# Substitutions in a minibinder against a Sporocytophaga DUF493 protein

The binder covered a patch of β-strands and neighboring loops on a DUF493 domain-containing protein from Sporocytophaga. This surface combined nonpolar and aromatic side chains with charged residues and exposed backbone. All structures and binding outcomes described here were computed, and none was measured.

Target sequence: MEDKKFKGLQERLEKLSWPSIYMFKFIVPTEKEKELVDIFEGRITEKKYSQKGNYVSVTSTFAVESGDSVLHYYKEASKIEGVVAL

Starting design, a 70-residue minibinder: SKEEILEILKDLVEVVFEFAPTNEQRVRVFKQFAKQLPESNPEYKDFIEEYVEKVLEEIKQGNKKFSFLN

The two are predicted to dock like this:
């Protein structure tokens, strides 16, 4: 049922023009940082660690060809336990 | 335990205020982080949902510190 989870995002992406510069920003538990970075193949533009060090905010900004490509990244990231999209 | 749940919620409040710049994003992020806690802790479901709602109301008002989590 992952498709139901992303329906609202899919509809918003369909209203945008493609290709476009898209900013992905996620928060993960720090021990999951590598899994998230690997999805974006190292295209990380910003990282910030929480004050206690238990979470990290990761930003990846680059040109994306379509809304379907954006959804792919969100779906892959959603497999990481404890991930939250900003 | 209830104490462990409250610690998780407290940490999440600090995280959303640290990483999300607007109250609307803080609400969205907090909701998403807290979403699985009731299902992962079914014996505390009502307790979790009560405190999640309290935190969300405070975040919507821009409040970072709440007595019920201290």
């Amino acid at each position: 049922m992952e498709d139901k989870k992303f329906k609202g995002l899919q509809e918003r992406l369909e209203k945008l023009s493609w290709p476009s510069i898209y900013m992905f920003k996620f928060i993960v538990p720090t021990e999951k940082e590598k899994e998230l970075v690997d999805i974006f193949e190292g295209r990380i533009t910003e990282k910030k660690y929480s004050q206690k060090g238990n979470y990290v905010s990761v930003t990846s900004t680059f040109a994306v060809e379509s809304g379907d490509s954006v959804l792919h990244y969100y779906k892959e990231a959603s497999k990481i336990e404890g991930v939250v999209a900003l | 335990s209830k104490e462990e749940i409250l610690e998780i919620l407290k940490d999440l409040v600090e995280v959303v205020f640290e990483f999300a710049p607007t109250n609307e994003q803080r609400v969205r992020v907090f909701k998403q982080f807290a979403k699985q806690l009731p299902e992962s802790n079914p014996e505390y479901k009502d307790f979790i949902e009560e405190y999640v709602e309290k935190v969300l109301e405070e975040i919507k008002q821009g409040n970072k510190k709440f007595s019920f989590l201290n």

Initially, binder helix 1 lay along target residues 48–57, while helix 2 reached target V84 and A85. Both helices touched target I27 and Y55. Each step was compared with the working design, the best obtained up to that point. All substitutions were in the binder.

## 1. E18Q and K35G

According to the model, E18Q with K35G likely enhanced binding. In helix 1, E18 had rested on target S50 and hydrogen-bonded to the Q51 backbone, whereas Q18 bonded to the target Y49 backbone. An amide can donate hydrogen bonds as well as accept them, which may suit an exposed strand. Position 35 in helix 2 made no stable contact with either residue. Both substitutions were kept.

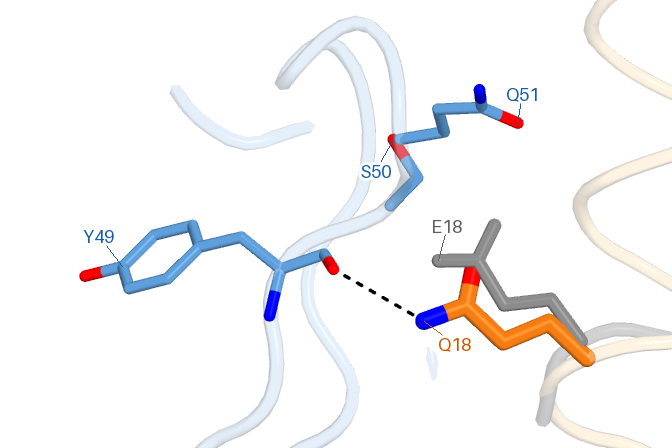
E18Q beside target Y49, S50 and Q51, with the old side chain gray, the new one orange and target residues blue. Throughout, dashed lines are the polar contacts of just the one model drawn; only those that persist from model to model count as bonds in the text.

## 2. D11N, L12K, E14N and Q18N

With D11N, L12K, E14N and Q18N together, predicted binding worsened. D11 had lain against target K52 and hydrogen-bonded to N54, but N11 only grazed the target. N18 lost the bond to the target Y49 backbone, plausibly because it was too short. K12 replaced packing on target Y55 with a hydrogen bond, and N14 gave up a marginal contact with target Q51. Helix 2 gained some backbone bonds and lost another, and the set was discarded.

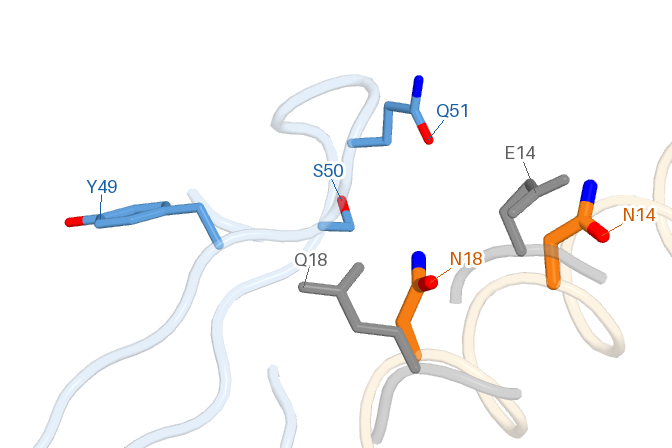
Q18N and E14N beside target Y49, S50 and Q51.

## 3. L12I, F19Y, R28M and Q36R

For the L12I, F19Y, R28M and Q36R variant, modelled binding strength shrank sharply. It could not be placed reliably on the target and was rejected. F19 had nestled among target I27, K48, Y49, S50, Y55 and S57, where an added hydroxyl might not fit. Methionine could not reproduce the side-chain bond from R28 to the target A85 backbone. The packing of L12 on target Y55 and the light touch of Q36 on target E81 were also at stake, so the cause remained unresolved.

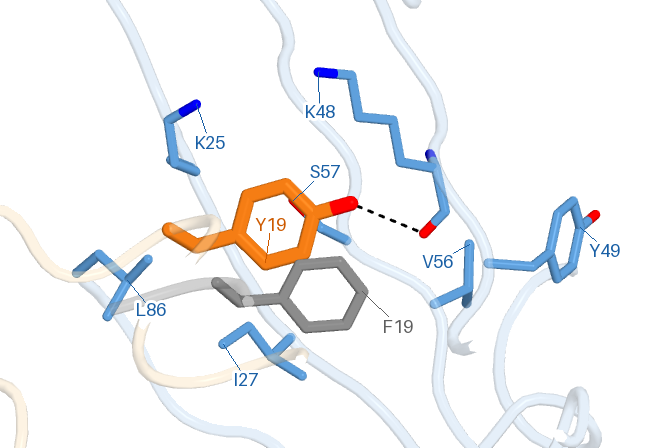
F19Y among target K25, I27, K48, Y49, S57 and L86.

## 4. V29R and F33A

V29R with F33A was evaluated computationally, and the call was strongly unfavorable. In helix 2, V29 had contacted target I27 and V84, and F33 had covered both along with Y55 and G82. Introducing a long, charged side chain while removing an aromatic ring probably disrupted this hydrophobic contact. No dependable complex emerged, and neither substitution was kept.

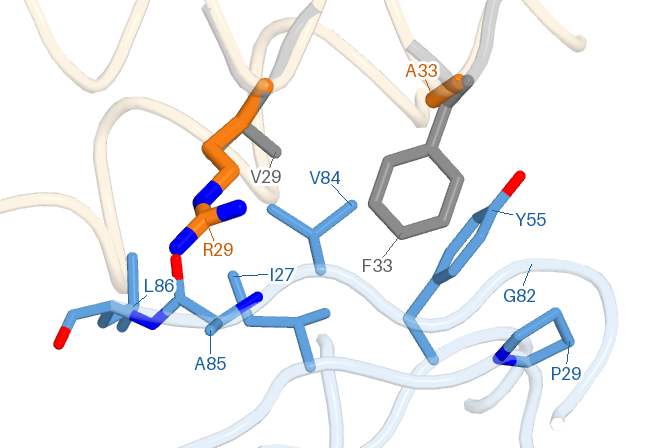
V29R and F33A laid onto the earlier design's pose, near target I27, Y55 and V84.

## 5. E7M and F19Y

The model indicated that E7M with F19Y likely diminished binding severely. Its placement on the target was uncertain, and the pair was dropped. Methionine could not maintain the salt bridge from E7 to target K52, and tyrosine again added a polar group to the F19 site. The recurrence of F19Y in a large loss cast suspicion on the hydroxyl, although it was never tested alone.

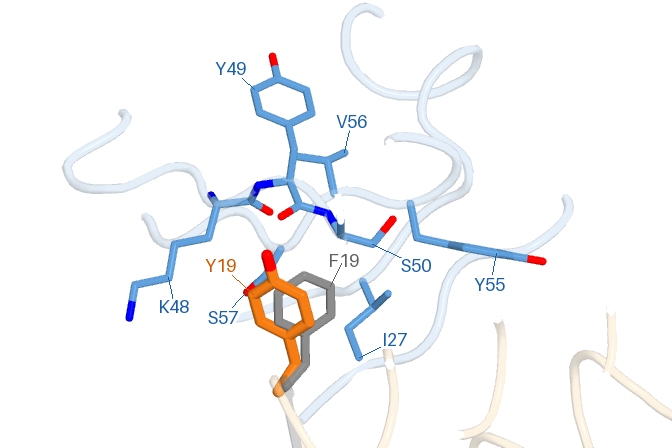
F19Y laid onto the earlier design's pose, among target I27, K48, Y49, S50, Y55 and S57.

## 6. Q36Y and S40K

When Q36Y and S40K were introduced, predicted binding improved. Position 36 in helix 2 went from brushing target E81 to brushing G82, and neither S40 nor K40 held a lasting contact. Elsewhere, binder Q18 added a bond to the target Q51 backbone, while F19 lost its packing on target Y55 and V29 on target I27. These contacts did not clearly explain the gain. Both substitutions entered the working design.

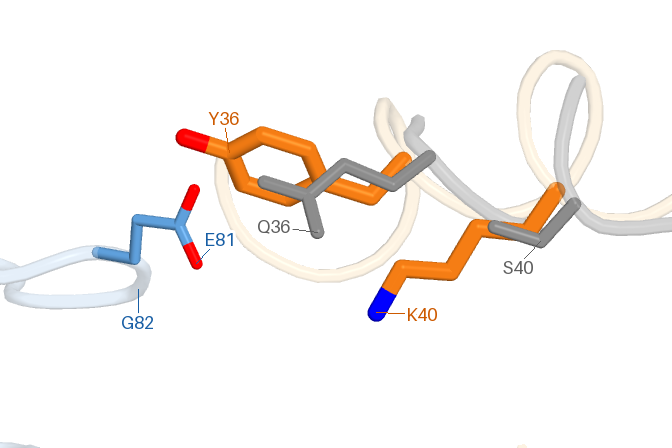
Q36Y and S40K near target E81 and G82.

## 7. V29A and E57A

For the V29A and E57A variant, the computed strength of binding grew. V29 had packed on target V84, whereas A29 only skimmed V84 and L86. The smaller side chain may have let the helices settle differently: binder V15 gained target I27, Q18 gained target S50, and Q32 took over from R28 in bonding to the target A85 backbone. Binder position 57, in helix 3, stayed out of contact. Both were carried forward.

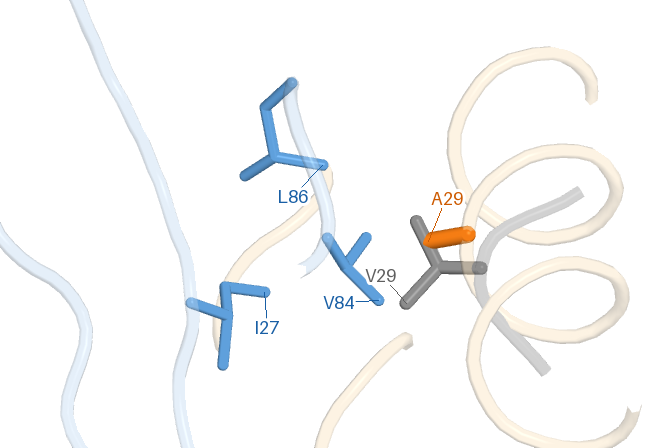
V29A facing target I27, V84 and L86.

## 8. F19K and A29R

The prediction for F19K with A29R was strongly unfavorable. Lysine replaced the ring that lay on target I27 and residues 48–50 and 57, bringing a positive charge near target K48. Arginine replaced a small residue facing nonpolar target V84 and L86. Either could plausibly have disrupted the interface. The model found no reliable binding arrangement, and the pair was rejected.

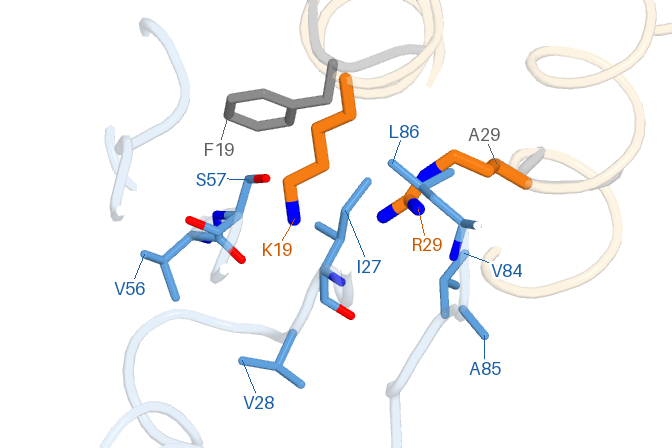
F19K and A29R laid onto the earlier design's pose, near target I27, S57, V84 and L86.

## 9. A20G and Y36Q

By the model's estimate, A20G with Y36Q likely weakened binding greatly. In the working design, Y36 now lay on target E81 and G82 and hydrogen-bonded to the G82 and V83 backbone, a stretch that glutamine would cover less broadly. A20 had only grazed target L86, but glycine may have loosened the loop following F19. The variant had no trustworthy placement and was set aside.

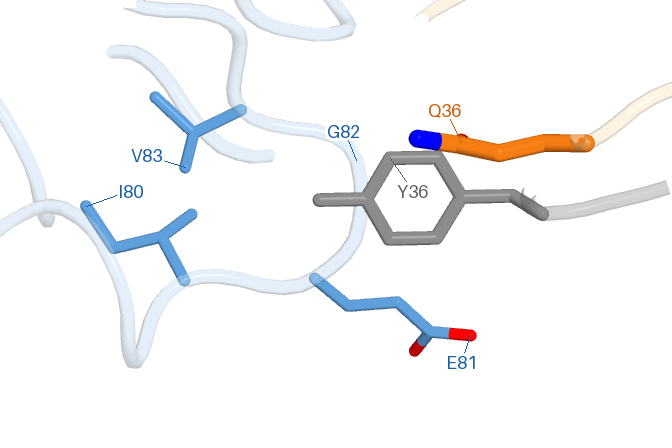
Y36Q beside target I80, E81, G82 and V83.

## 10. D11E and F33M

With D11E and F33M, modelled binding worsened. E11 preserved the contacts of D11 with target K52 and N54 and added packing on N54 and Y55. M33 still met target Y55 and V84 but lost I27, suggesting that a flexible chain filled this space less well than a ring. Binder Q18 also lost target S50 and Q51, and the bond to the target A85 backbone passed from Q32 back to R28. Neither substitution was kept.

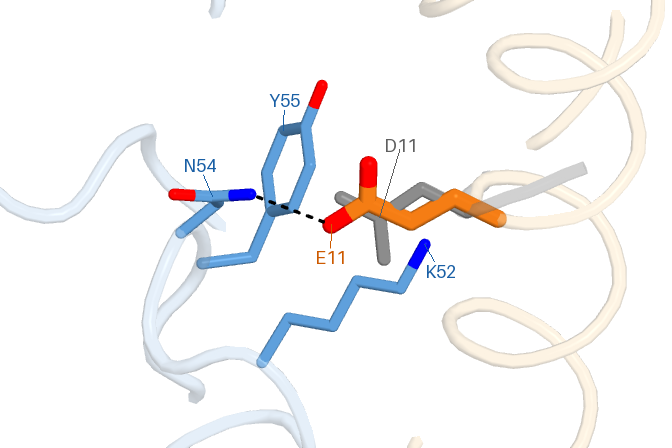
D11E beside target K52, N54 and Y55.

## 11. D11R and F19V

For the D11R and F19V variant, predicted binding strength fell steeply. Arginine reversed the charge beside target K52, where aspartate had been complementary and had also bonded to target N54. Valine was probably too short to span the surface that F19 covered between target I27 and S50. With no credible complex to inspect, these effects could not be separated, and both substitutions were dropped.

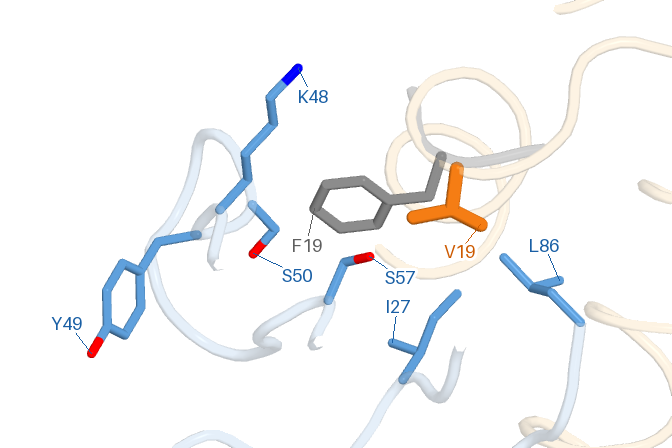
F19V laid onto the earlier design's pose, among target I27, K48, Y49, S50 and S57.

## 12. F19A and K40N

F19A with K40N was assessed in the model, and the verdict was unfavorable. Of the target residues that F19 had covered, A19 retained only I27, and neighboring Q18 lost its packing and backbone bonds. K40 had by now formed a salt bridge with target E81, which N40 reduced to a hydrogen bond. New contacts from binder I8 and D11 apparently did not compensate, and the pair was discarded.

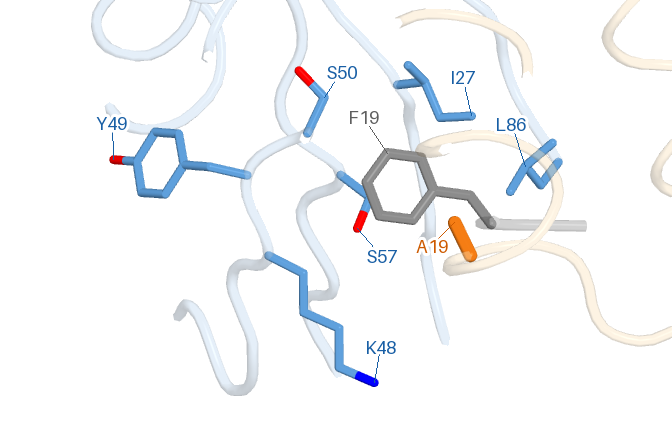
F19A among target I27, K48, Y49, S50 and S57.

## 13. L12Y and Q32Y

The calculations suggested that L12Y with Q32Y likely diminished binding by a large margin. Y12 hardly reached target Y55, on which L12 had packed. Y32 stayed on target V84 but lacked the glutamine's bond to the A85 backbone, and nearby Y36 lost its contacts with target E81 and V83. The added bulk may have displaced helix 2 from this loop. The pair was rejected.

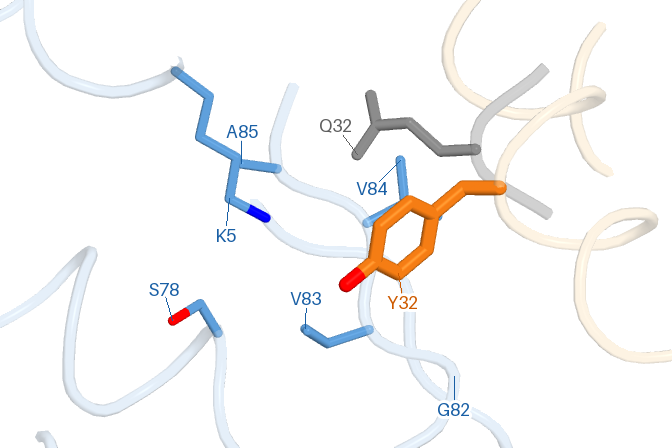
Q32Y beside target G82, V83, V84 and A85.

## 14. Q18E, P21S, Y36Q and S67D

On combining Q18E, P21S, Y36Q and S67D, predicted binding worsened. E18 kept target S50 and the Q51 backbone bond but lost the bond to Y49, mirroring step 1. Q36 kept target G82 and the V83 backbone bond but lost E81 and the bond to G82. Binder loop positions 21 and 67 remained out of contact. Because this variant still formed a complex, Y36Q alone probably did not explain the collapse in step 9. The working design was unchanged.

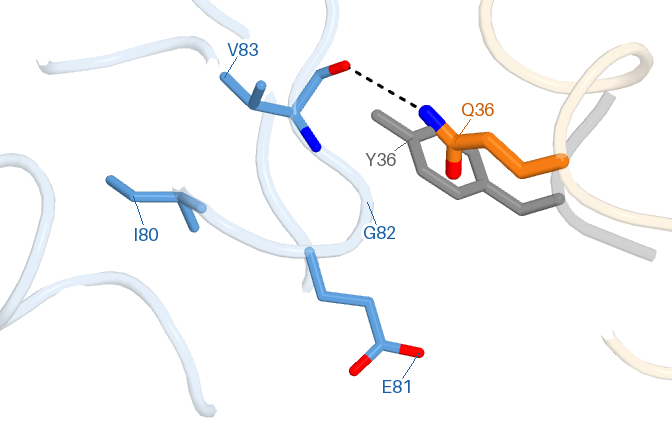
Y36Q beside target I80, E81, G82 and V83.

## 15. S1G, L12A, N41Y and S67D

For the S1G, L12A, N41Y and S67D variant, modelled binding strength grew. A12 gave up the leucine's packing on target Y55, and the other three positions, all in loops, had no persistent contact before or after. Binder F19 also lost target Y49, F33 lost target I27, and Y36 lost its bond to target G82. The contacts therefore did not explain the gain, although they showed that L12 was dispensable here. All four were kept.

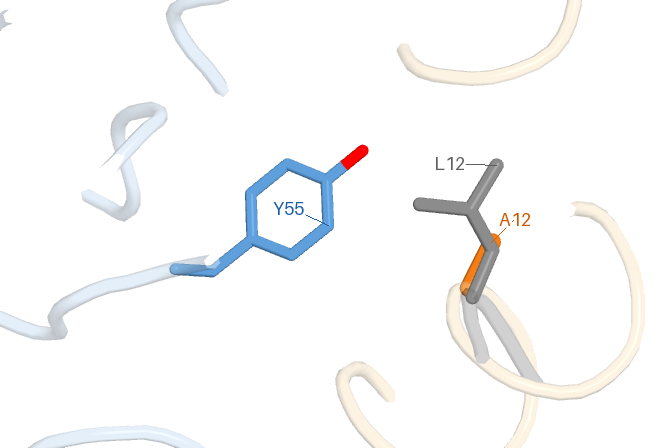
L12A beside target Y55.

## 16. Y36N and L37F

The computed call for Y36N with L37F was unfavorable. Y36 had lain across target E81 and G82, whereas N36 held no contact, probably because it was too short to reach that loop. Its helix 2 neighbor L37 had just touched target Y55, and F37 did not engage it. The pair was not carried forward.

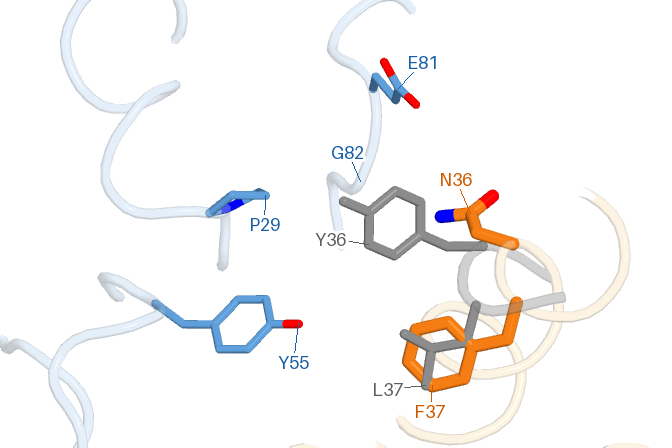
Y36N and L37F near target P29, Y55, E81 and G82.

## 17. V15K and L37M

According to the model, V15K with L37M likely reduced binding sharply. V15 had packed on target I27 and Y55, but K15 retained only Y55, and M37 lost the leucine's faint contact with that tyrosine. Binder D11 lost target K52 and N54, and Q18 lost its bond to target Q51, although F19 and F33 regained some packing. A charge on this nonpolar patch may have unsettled helix 1. Both were rejected.

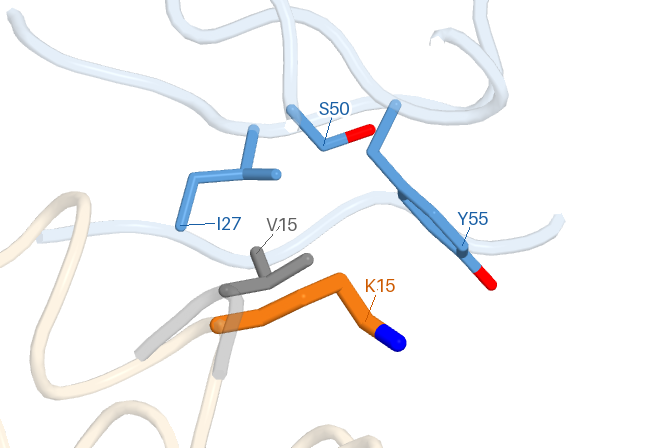
V15K facing target I27, S50 and Y55.

## 18. F19P and F33Y

With F19P and F33Y, predicted binding worsened drastically. Proline removed the ring lying on target I27, K48, S50 and S57 and could have distorted the end of helix 1. Tyrosine added a hydroxyl where F33 met target Y55 and V84. The variant could not be positioned with confidence, so their contributions remained unknown, and neither was kept.

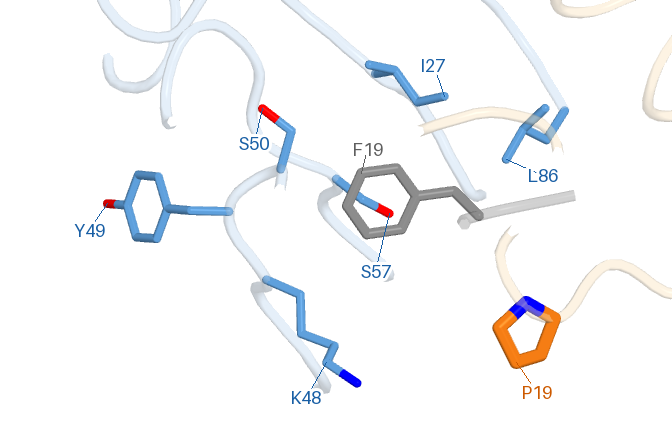
F19P laid onto the earlier design's pose, among target I27, K48, Y49, S50 and S57.

## 19. E24A and L37F

For the E24A and L37F variant, the computed strength of binding grew. Position 24 in helix 2 had no stable contact in either form, F37 grazed target Y55 much as L37 had, and binder Q18 lost its packing on target S50. The interface offered no clear explanation. The tolerance of L37F here did point to Y36N as the likelier liability in step 16. Both substitutions were kept.

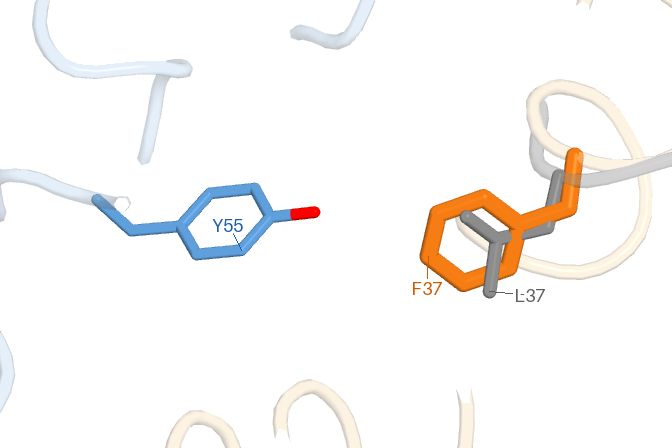
L37F beside target Y55.

## The final design and what the target favors

The design from step 19 was the best overall, with a confidently modelled interface and much stronger predicted binding than the starting design. It carried S1G, L12A, E18Q, E24A, V29A, K35G, Q36Y, L37F, S40K, N41Y, E57A and S67D.

Final sequence: GKEEILEILKDAVEVVFQFAPTNAQRVRAFKQFAGYFPEKYPEYKDFIEEYVEKVLAEIKQGNKKFDFLN

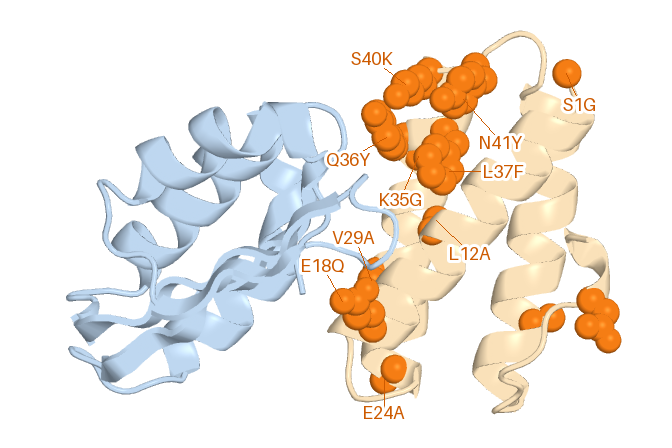
The final complex, with the target pale blue, the binder pale orange and side chains that differ from the start shown as orange spheres.

Because substitutions were always combined, preferences at single positions remained inferences. The predictions favored a hydrophobic center of binder V15, F19 and F33 over target I27, Y55 and V84. Phenylalanine at 19, which also reached target K48, S50 and S57, was the best-supported requirement, since every variant replacing it fared worse.

Around this center, the predictions favored glutamine at binder positions 18 and 32 to bond with the target backbone at Y49, Q51 and A85, and tyrosine at 36 to cover target E81 and G82. Acidic binder residues D11 and E14 complemented target K52, with D11 also bonding to N54. Lysine at 40 paired with target E81 in an intermediate design but was not a final contact, and alanine sufficed at 12 and 29.

The predictions argued against positive charge at binder positions 11, 15, 19 and 29, added hydroxyls on the rings at 19 and 33, bulky aromatics at 12 and 32, and smaller side chains at 18, 19, 33 and 36.